Designing a nanobody against a FixH family protein

The starting design is a nanobody that sets its three binding loops, CDR1 to CDR3, against an acidic face of a FixH family protein from Bacillaceae. All structures and binding effects described here are computed predictions, not measurements.

Target sequence: MKKMNRWIPFLIMTIALTACGDREQHAEHKEKKEVSTEMLEVQLHGPDTLVKSETGHFEAVVIQGDEKVEDAEEVEFEIWLEGAKETSINLEAENEGNGVYSVKHSFEQEGEYIVQSHVTARDMHTMPTKKVIVSNE

Starting nanobody: QVQLVESGGGLVQVGGSLRLSCVVSGSVDGIYKMGWYRQAPGKRREMVADIRSNGRIRYAGSVKGRFTISRDNAKKTSYLQMNNVKPEDTGVYYCRLIAAFSYWGQGTQVTVSS

Backbone model:
Amino acid sequence: MKKMNRWIPFLIMTIALTACGDREQHAEHKEKKEVSTEMLEVQLHGPDTLVKSETGHFEAVVIQGDEKVEDAEEVEFEIWLEGAKETSINLEAENEGNGVYSVKHSFEQEGEYIVQSHVTARDMHTMPTKKVIVSNE
Amino acid sequence: QVQLVESGGGLVQVGGSLRLSCVVSGSVDGIYKMGWYRQAPGKRREMVADIRSNGRIRYAGSVKGRFTISRDNAKKTSYLQMNNVKPEDTGVYYCRLIAAFSYWGQGTQVTVSS
Repeated sequence: MKKMNRWIPFLIMTIALTACGDREQHAEHKEKKEVSTEMLEVQLHGPDTLVKSETGHFEAVVIQGDEKVEDAEEVEFEIWLEGAKETSINLEAENEGNGVYSVKHSFEQEGEYIVQSHVTARDMHTMPTKKVIVSNE
Repeated sequence: QVQLVESGGGLVQVGGSLRLSCVVSGSVDGIYKMGWYRQAPGKRREMVADIRSNGRIRYAGSVKGRFTISRDNAKKTSYLQMNNVKPEDTGVYYCRLIAAFSYWGQGTQVTVSS
């Protein structure tokens, strides 16, 4: 035969009835607001070499201090042929979660390319680069 | 220190035109882009237009073909030319500059009346 345990919480709240009428006259308790000085860090990952028409996968891992930044305002990859910035294209990244933002891109011309991630988050902008060598094979 | 000051807001009739200006004071290195945002009463702030340092421009779909963003680097000024304005263009317009940090202006009111 199982014993039924009934919990009857006796909550004795005797504090609220005699509190002096202390108004919060100093609601501005925090006279100083700490402004974060931690810089946005972006780790740009991707292949160093590709064969023409091979799909490259590029990732920006966005971190502030120890936090993975999952709510970046904008992550955009800019890609151009080295020495020919007028060839520049912009690709919007997909938010993969865990601070990871990615694009996929295939290069149809051999050459040396610059891949730059443009990350806007936490009112900051950081734009690391990497080089990608695309060969005919 | 960097400050952005908008001007040129005011009352404009439907179908009319207005030109907003944003003057940047102070020194800032590594500008990535400048832009204009707006906020209507009870709505979230939204992008209207931006111009990247590489010259590439982006517009919100609701203003494309009617608004034009430009800049004058010698005057450290960004412009938003608003043509054929509509009631839904009413709001506070904010200039923004993105470098290592993001900077905002105080905003200028635009009111479109019939």

Numbering runs sequentially along each chain, without an antibody scheme. The binder's Lys33, Arg52, Arg58 and Arg96 form salt bridges with a cluster of target glutamates: Glu73, Glu74, Glu76 and Glu92. Binder Tyr32 hydrogen-bonds to target Glu76 and rests against His118 and His125. CDR3 runs alongside target residues 123 to 125, pairing backbone to backbone, while binder Phe101 lies against the target's Met39 and Met124. Each candidate alters the running best, which is initially this design.

Candidate 1. Tyr32 to Leu in CDR1 joins Ala99 to Leu and Ser102 to Gly in CDR3, and predicted binding is much weaker. No reliable pose emerges, so the new contacts are unknown. Leucine cannot reproduce the tyrosine's hydrogen bond to target Glu76, position 99 grows beside target His125, and glycine may loosen the backbone pairing with target Asp123. Any of these could contribute.

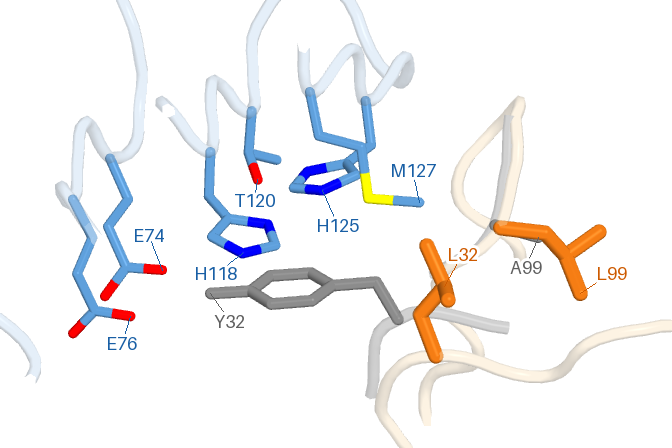
Tyr32 to Leu and Ala99 to Leu, overlaid on the earlier pose near target Glu76, His118 and His125, with old side chains gray, new ones orange and target residues blue. Here and below, any dashes link polar atoms that lie close in one sampled model; only those that persist from model to model count as bonds in the text.

Candidate 2. With Asp29 to Glu in CDR1 and Ser102 to Val in CDR3, predicted binding is stronger, making this the running best. Neither residue at 29 contacts the target steadily, and valine keeps serine's backbone bond and packing with target Asp123. The contacts do not explain the gain, though valine's preference for an extended backbone may help.

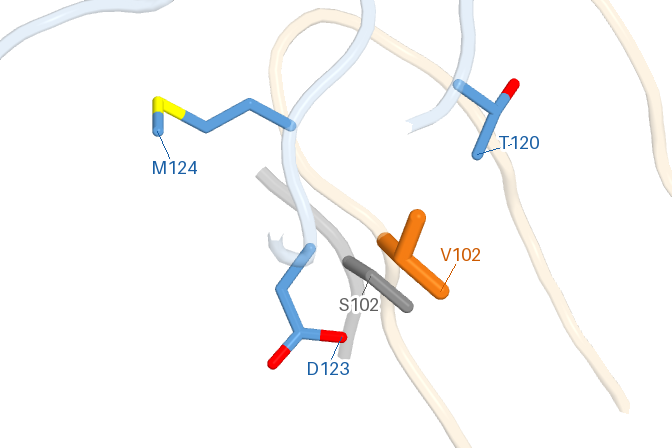
Ser102 to Val beside target Thr120, Asp123 and Met124.

Candidate 3. Changing Gly30 to Tyr in CDR1 and Ala99 to Gly in CDR3 gives stronger predicted binding, and both are carried forward. Gly30 only grazed target Met127, whereas tyrosine lies against Met127 and His125 and hydrogen-bonds to the His125 backbone. Position 99 still just brushes that histidine. The added ring is the likelier contributor, but the changes are not tested separately.

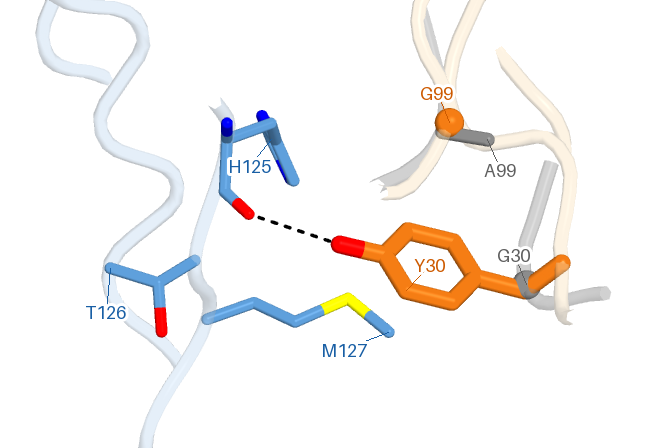
Gly30 to Tyr and Ala99 to Gly near target His125, Thr126 and Met127.

Candidate 4. Tyr30 to Gly and Gly99 to Ala undo that step, alongside Ile98 to Leu in CDR3. Predicted binding is weaker. Leucine packs against target His125 as isoleucine did, but the tyrosine's contacts vanish. Ala99 gains a backbone bond to His125 while binder Ala100 loses its own, and binder Asn54 lets go of target Glu78. Small gains elsewhere apparently do not compensate.

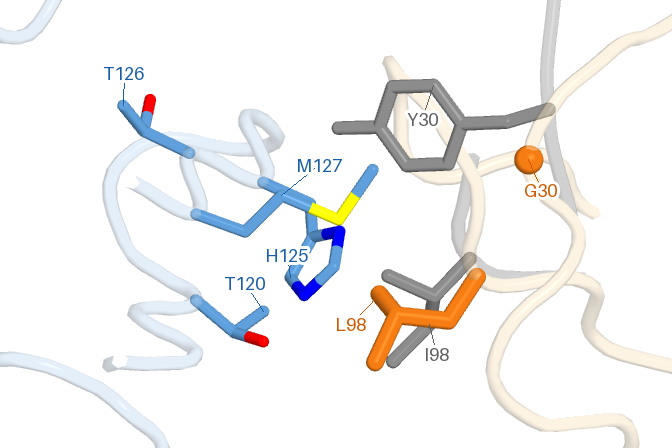
Tyr30 to Gly and Ile98 to Leu near target Thr120, His125 and Met127.

Candidate 5. Arg56 to Phe in CDR2 and Phe101 to Met in CDR3 leave predicted binding about the same, and the running best stands. Phe56 retains contact with target Asn90 but gives up arginine's contact with Ile89 and its bond to the Ser88 backbone. Methionine covers target Met124 as phenylalanine did, suggesting that another nonpolar side chain can serve there.

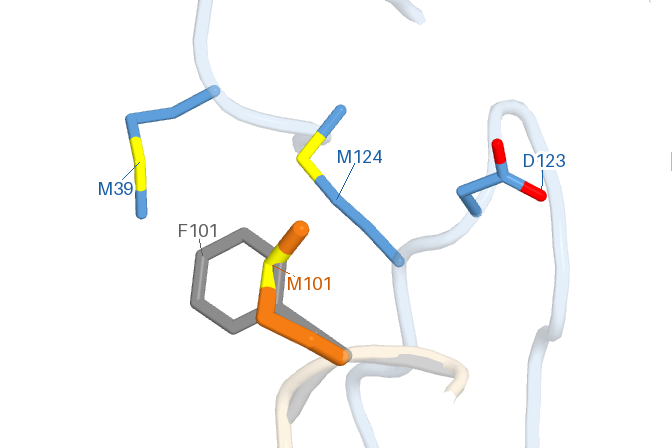
Phe101 to Met beside target Met39, Asp123 and Met124.

Candidate 6. Tyr32 to Arg, Gly99 to Arg and Phe101 to Leu together make predicted binding much weaker. The model finds no dependable pose. Positive charge might seem suited to an acidic target, but Tyr32 offered a ring to target His118 and His125, and arginine at 99 may crowd the backbone pairing. Leucine's effect near target Met124 cannot be separated from these.

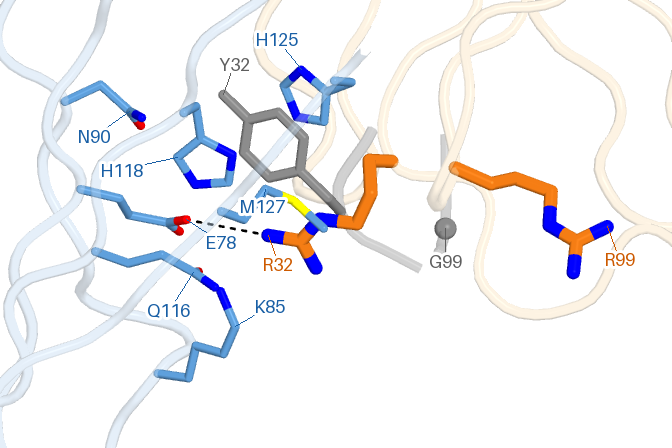
Tyr32 to Arg and Gly99 to Arg, with target Glu78, His118, His125 and Met127.

Candidate 7. The changes are Arg52 to Ser and Arg58 to Lys in CDR2, plus Val102 to Arg. Predicted binding comes out weaker. Serine loses the salt bridge to target Glu76, and lysine keeps target Glu92 but drops Glu74. Arg102 adds bridges to target Glu73 and Asp123, and binder Lys33 and Arg96 pick up Glu76 and Glu74, yet Tyr30 loses its hydrogen bond. New salt bridges alone do not ensure a predicted gain.

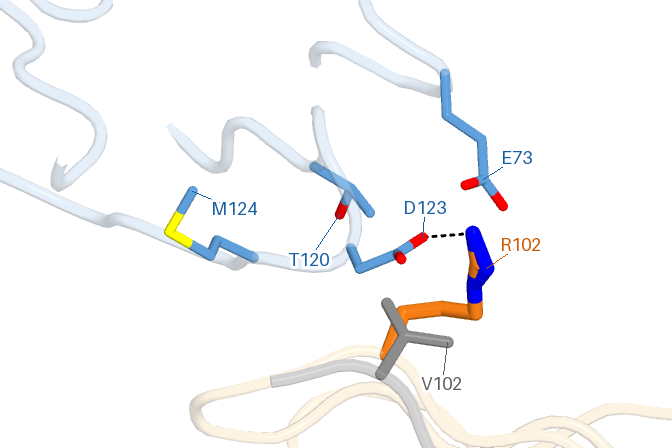
Val102 to Arg among target Glu73, Thr120, Asp123 and Met124.

Candidate 8. Combining Arg52 to Tyr, Asn54 to Asp and Ile98 to Ala yields much weaker predicted binding. No trustworthy pose remains to inspect. In the running best, CDR2's Asn54 hydrogen-bonds to target Glu78, Ser88 and Asn90, so aspartate would put negative charge beside a glutamate. The other changes remove a charge partner for target Glu76 and trim the side chain touching His125.

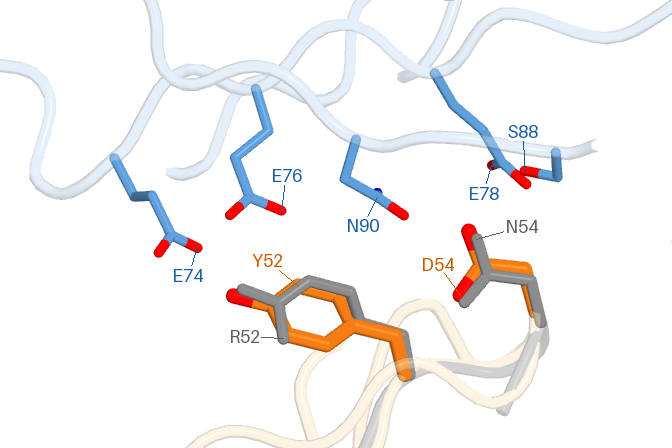
Asn54 to Asp and Arg52 to Tyr, overlaid on the earlier pose near target Glu76, Glu78, Ser88 and Asn90.

Candidate 9. When Tyr30 to Arg is paired with Arg58 to Leu, predicted binding is much weaker. Arg30 still touches target Met127 but no longer holds His125. Leucine, short and uncharged, makes no steady contact where Arg58 bridged target Glu74 and Glu92. Two separate parts of the interface lose support, and their shares of the cost are unknown.

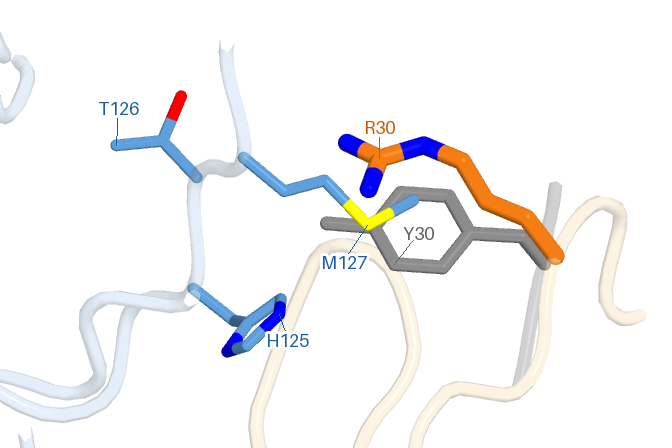
Tyr30 to Arg near target His125, Thr126 and Met127.

Candidate 10. Asn54 to Phe and Gly99 to Thr result in weaker predicted binding. Phenylalanine leans against target Lys85 but cannot supply asparagine's hydrogen bonds. Thr99 makes only glancing contact with target His125, while binder Tyr30 loses that histidine and Tyr32 loses its bond to target Glu76. A branched side chain at 99 may be disturbing the neighbouring loop.

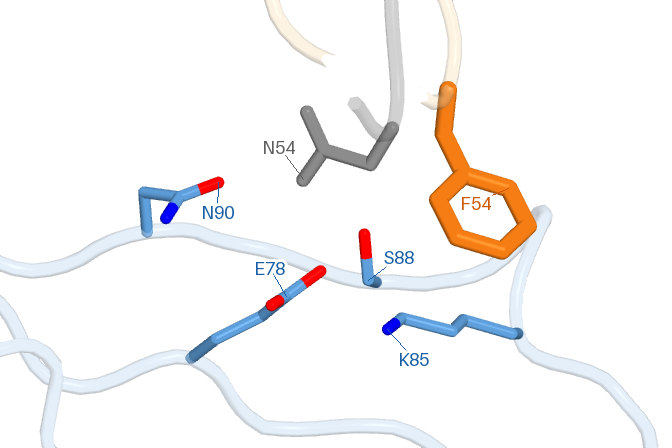
Asn54 to Phe among target Glu78, Lys85, Ser88 and Asn90.

Candidate 11. This one carries Tyr30 to Asn and Gly99 to Ala, and its predicted binding is weaker. Asparagine touches target Met127 but neither packs against His125 nor bonds to its backbone. Position 99 has the same marginal contact as before, which points toward the loss of tyrosine's reach and flat surface as the cause.

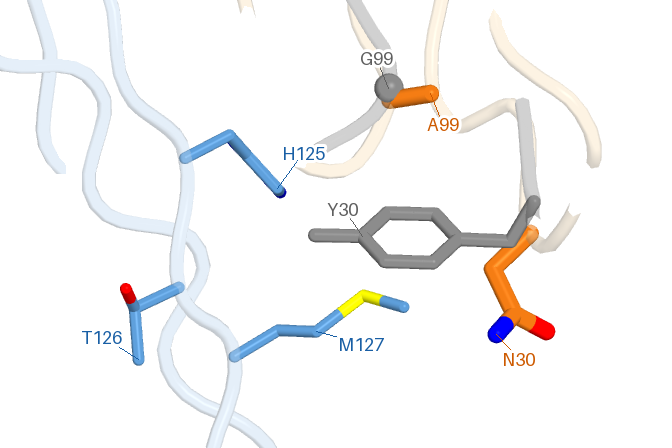
Tyr30 to Asn and Gly99 to Ala near target His125, Thr126 and Met127.

Candidate 12. Arg52 to Tyr, Arg56 to Phe and Gly99 to Thr produce much weaker predicted binding. The pose shifts: Tyr52 replaces the salt bridge to target Glu76 with a hydrogen bond and packing, and Phe56 has no steady partner. Binder Lys33 and Arg96 gain salt bridges, but Asn54 releases target Glu78. As with the earlier Thr99, binder Tyr30 loses target His125. Removing both arginines may also leave CDR2 poorly matched to this acidic surface.

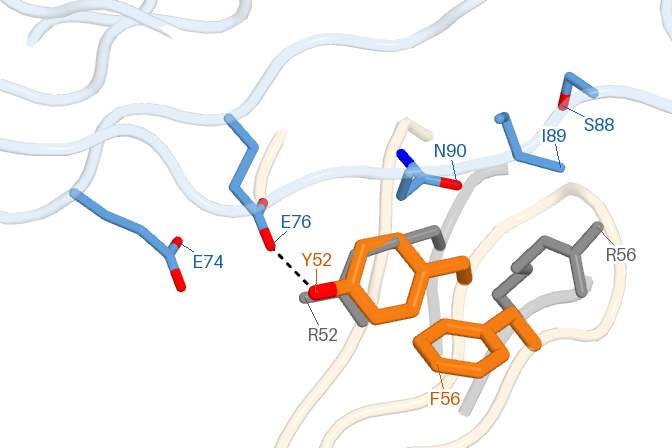
Arg52 to Tyr and Arg56 to Phe near target Glu74, Glu76, Ser88 and Asn90.

Candidate 13. After Asn54 to Glu and Ile98 to Leu, predicted binding is much weaker. Glu54 sits close to target Glu78, so like charges meet where there was a hydrogen bond. Leucine keeps target His125 and adds Thr120, although binder Tyr30 loses its hydrogen bond. Repulsion is a plausible cause and would also fit the earlier aspartate at 54.

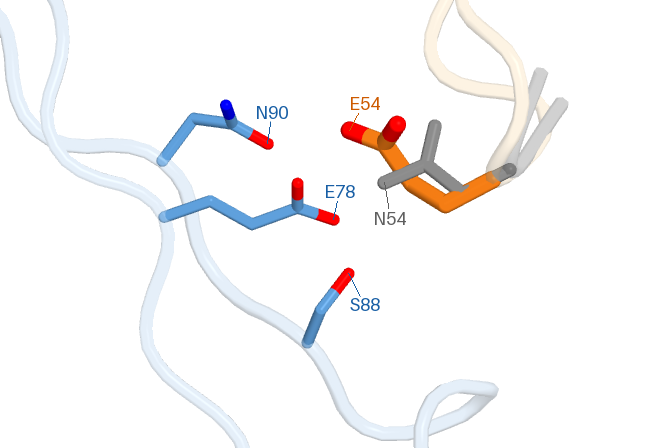
Asn54 to Glu near target Glu78, Ser88 and Asn90, with the old binder overlaid on the new pose.

Candidate 14. Tyr30 to His comes with Ile98 to Tyr, and predicted binding is much weaker. The smaller ring at 30 barely reaches target Met127, and the bulky Tyr98 contacts target Thr120 instead of His125. Both side chains thus leave that histidine, a loss that a new backbone bond to it from binder Gly99 apparently cannot offset.

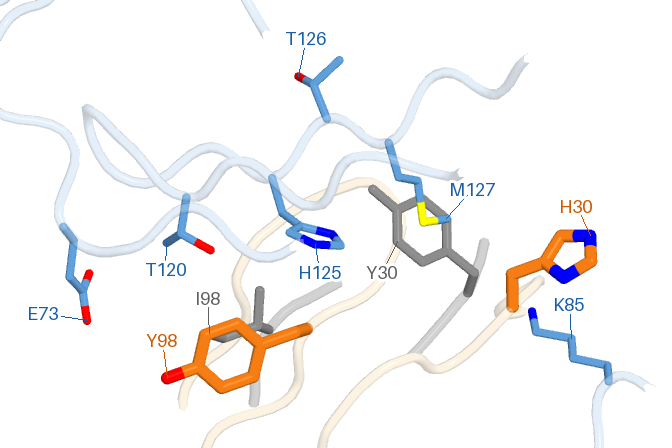
Tyr30 to His and Ile98 to Tyr around target Thr120, His125 and Met127.

Candidate 15. Arg52 to Ile and Ile57 to Lys in CDR2, with Ala100 to Gly in CDR3, give stronger predicted binding and become the running best. Ile52 merely brushes target Asn90, and binder Arg56 takes over the salt bridge to Glu76. Position 57 has no steady contact before or after, though lysine may add long-range attraction. Gly100 preserves the backbone bond to target His125, which gains hydrogen bonds from binder Tyr30 and the Gly99 backbone. Glycine may allow a closer fit, but no change is isolated.

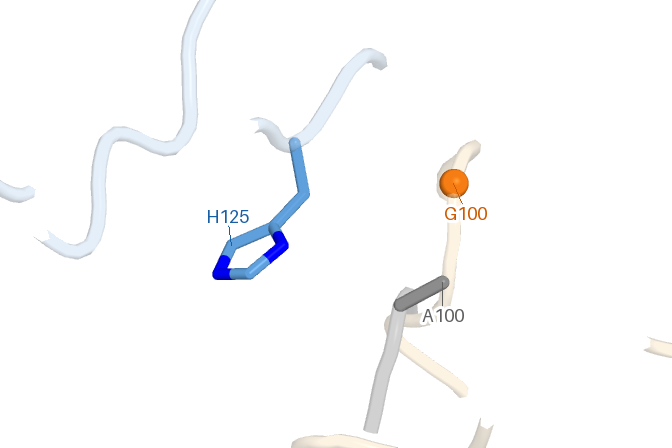
Ala100 to Gly beside target His125.

Candidate 16. Arg56 to Lys and Ile98 to His make predicted binding much weaker. Lysine keeps the charge but not the bridge to target Glu76, only grazing Asn90. His98 still touches target His125 and bonds to Thr120, but the pose moves, and binder Tyr30 and Gly99 lose contacts with His125. Arg56 may matter more now that Arg52 is gone.

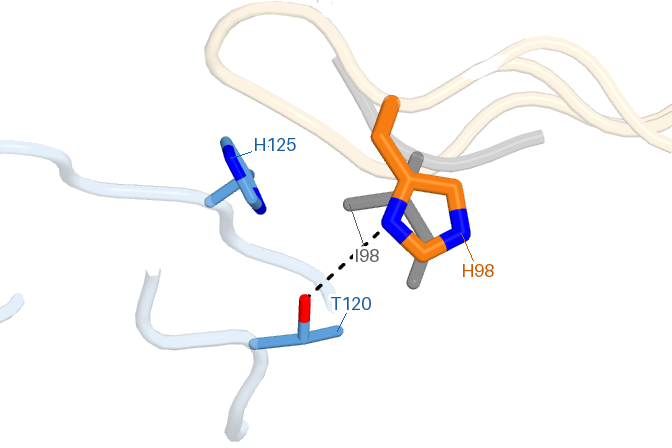
Ile98 to His beside target Thr120 and His125.

The best design overall is candidate 15, with much stronger predicted binding than the start and a confidently modelled interface. It carries Glu29, Tyr30, Ile52, Lys57, Gly99, Gly100 and Val102.

Final nanobody: QVQLVESGGGLVQVGGSLRLSCVVSGSVEYIYKMGWYRQAPGKRREMVADIISNGRKRYAGSVKGRFTISRDNAKKTSYLQMNNVKPEDTGVYYCRLIGGFVYWGQGTQVTVSS

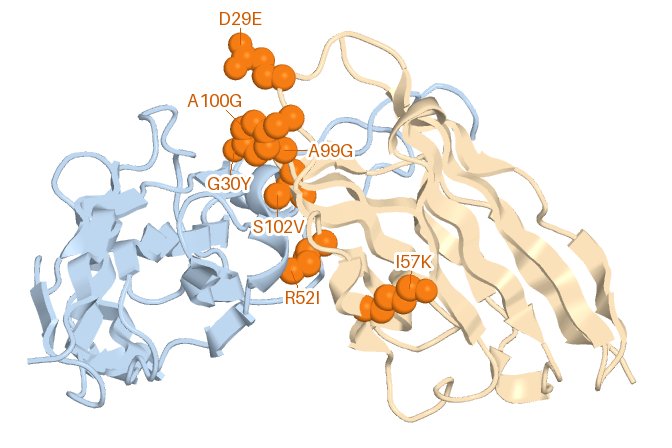
The final complex, with the target pale blue, the binder pale orange and side chains that differ from the start as orange spheres.

The predictions favor a binder that surrounds target His125. That means tyrosines at binder positions 30 and 32, isoleucine at 98, and glycines at 99 and 100 whose backbone bonds to the histidine. Beside them, nonpolar Phe101 covers target Met39 and Met124, with methionine apparently tolerated at 101, and Val102 pairs with the target's Asp123 backbone.

Over the glutamates, the predictions favor well-placed positive side chains: binder Lys33 for target Glu74, Arg96 for Glu73, and Arg58 for Glu74, Glu76 and Glu92. Every improved design also keeps an arginine at 52 or 56 bridging Glu76. Position 54 appears to suit neutral asparagine, which bonds to target Glu78, Ser88 and Asn90.

The things to avoid are acidic residues at binder position 54, bulk at 99, and replacement of either tyrosine, Ile98 or Arg58. Because the changes come in groups, these are inferences from patterns across candidates, and whether any of the designs really binds is unknown.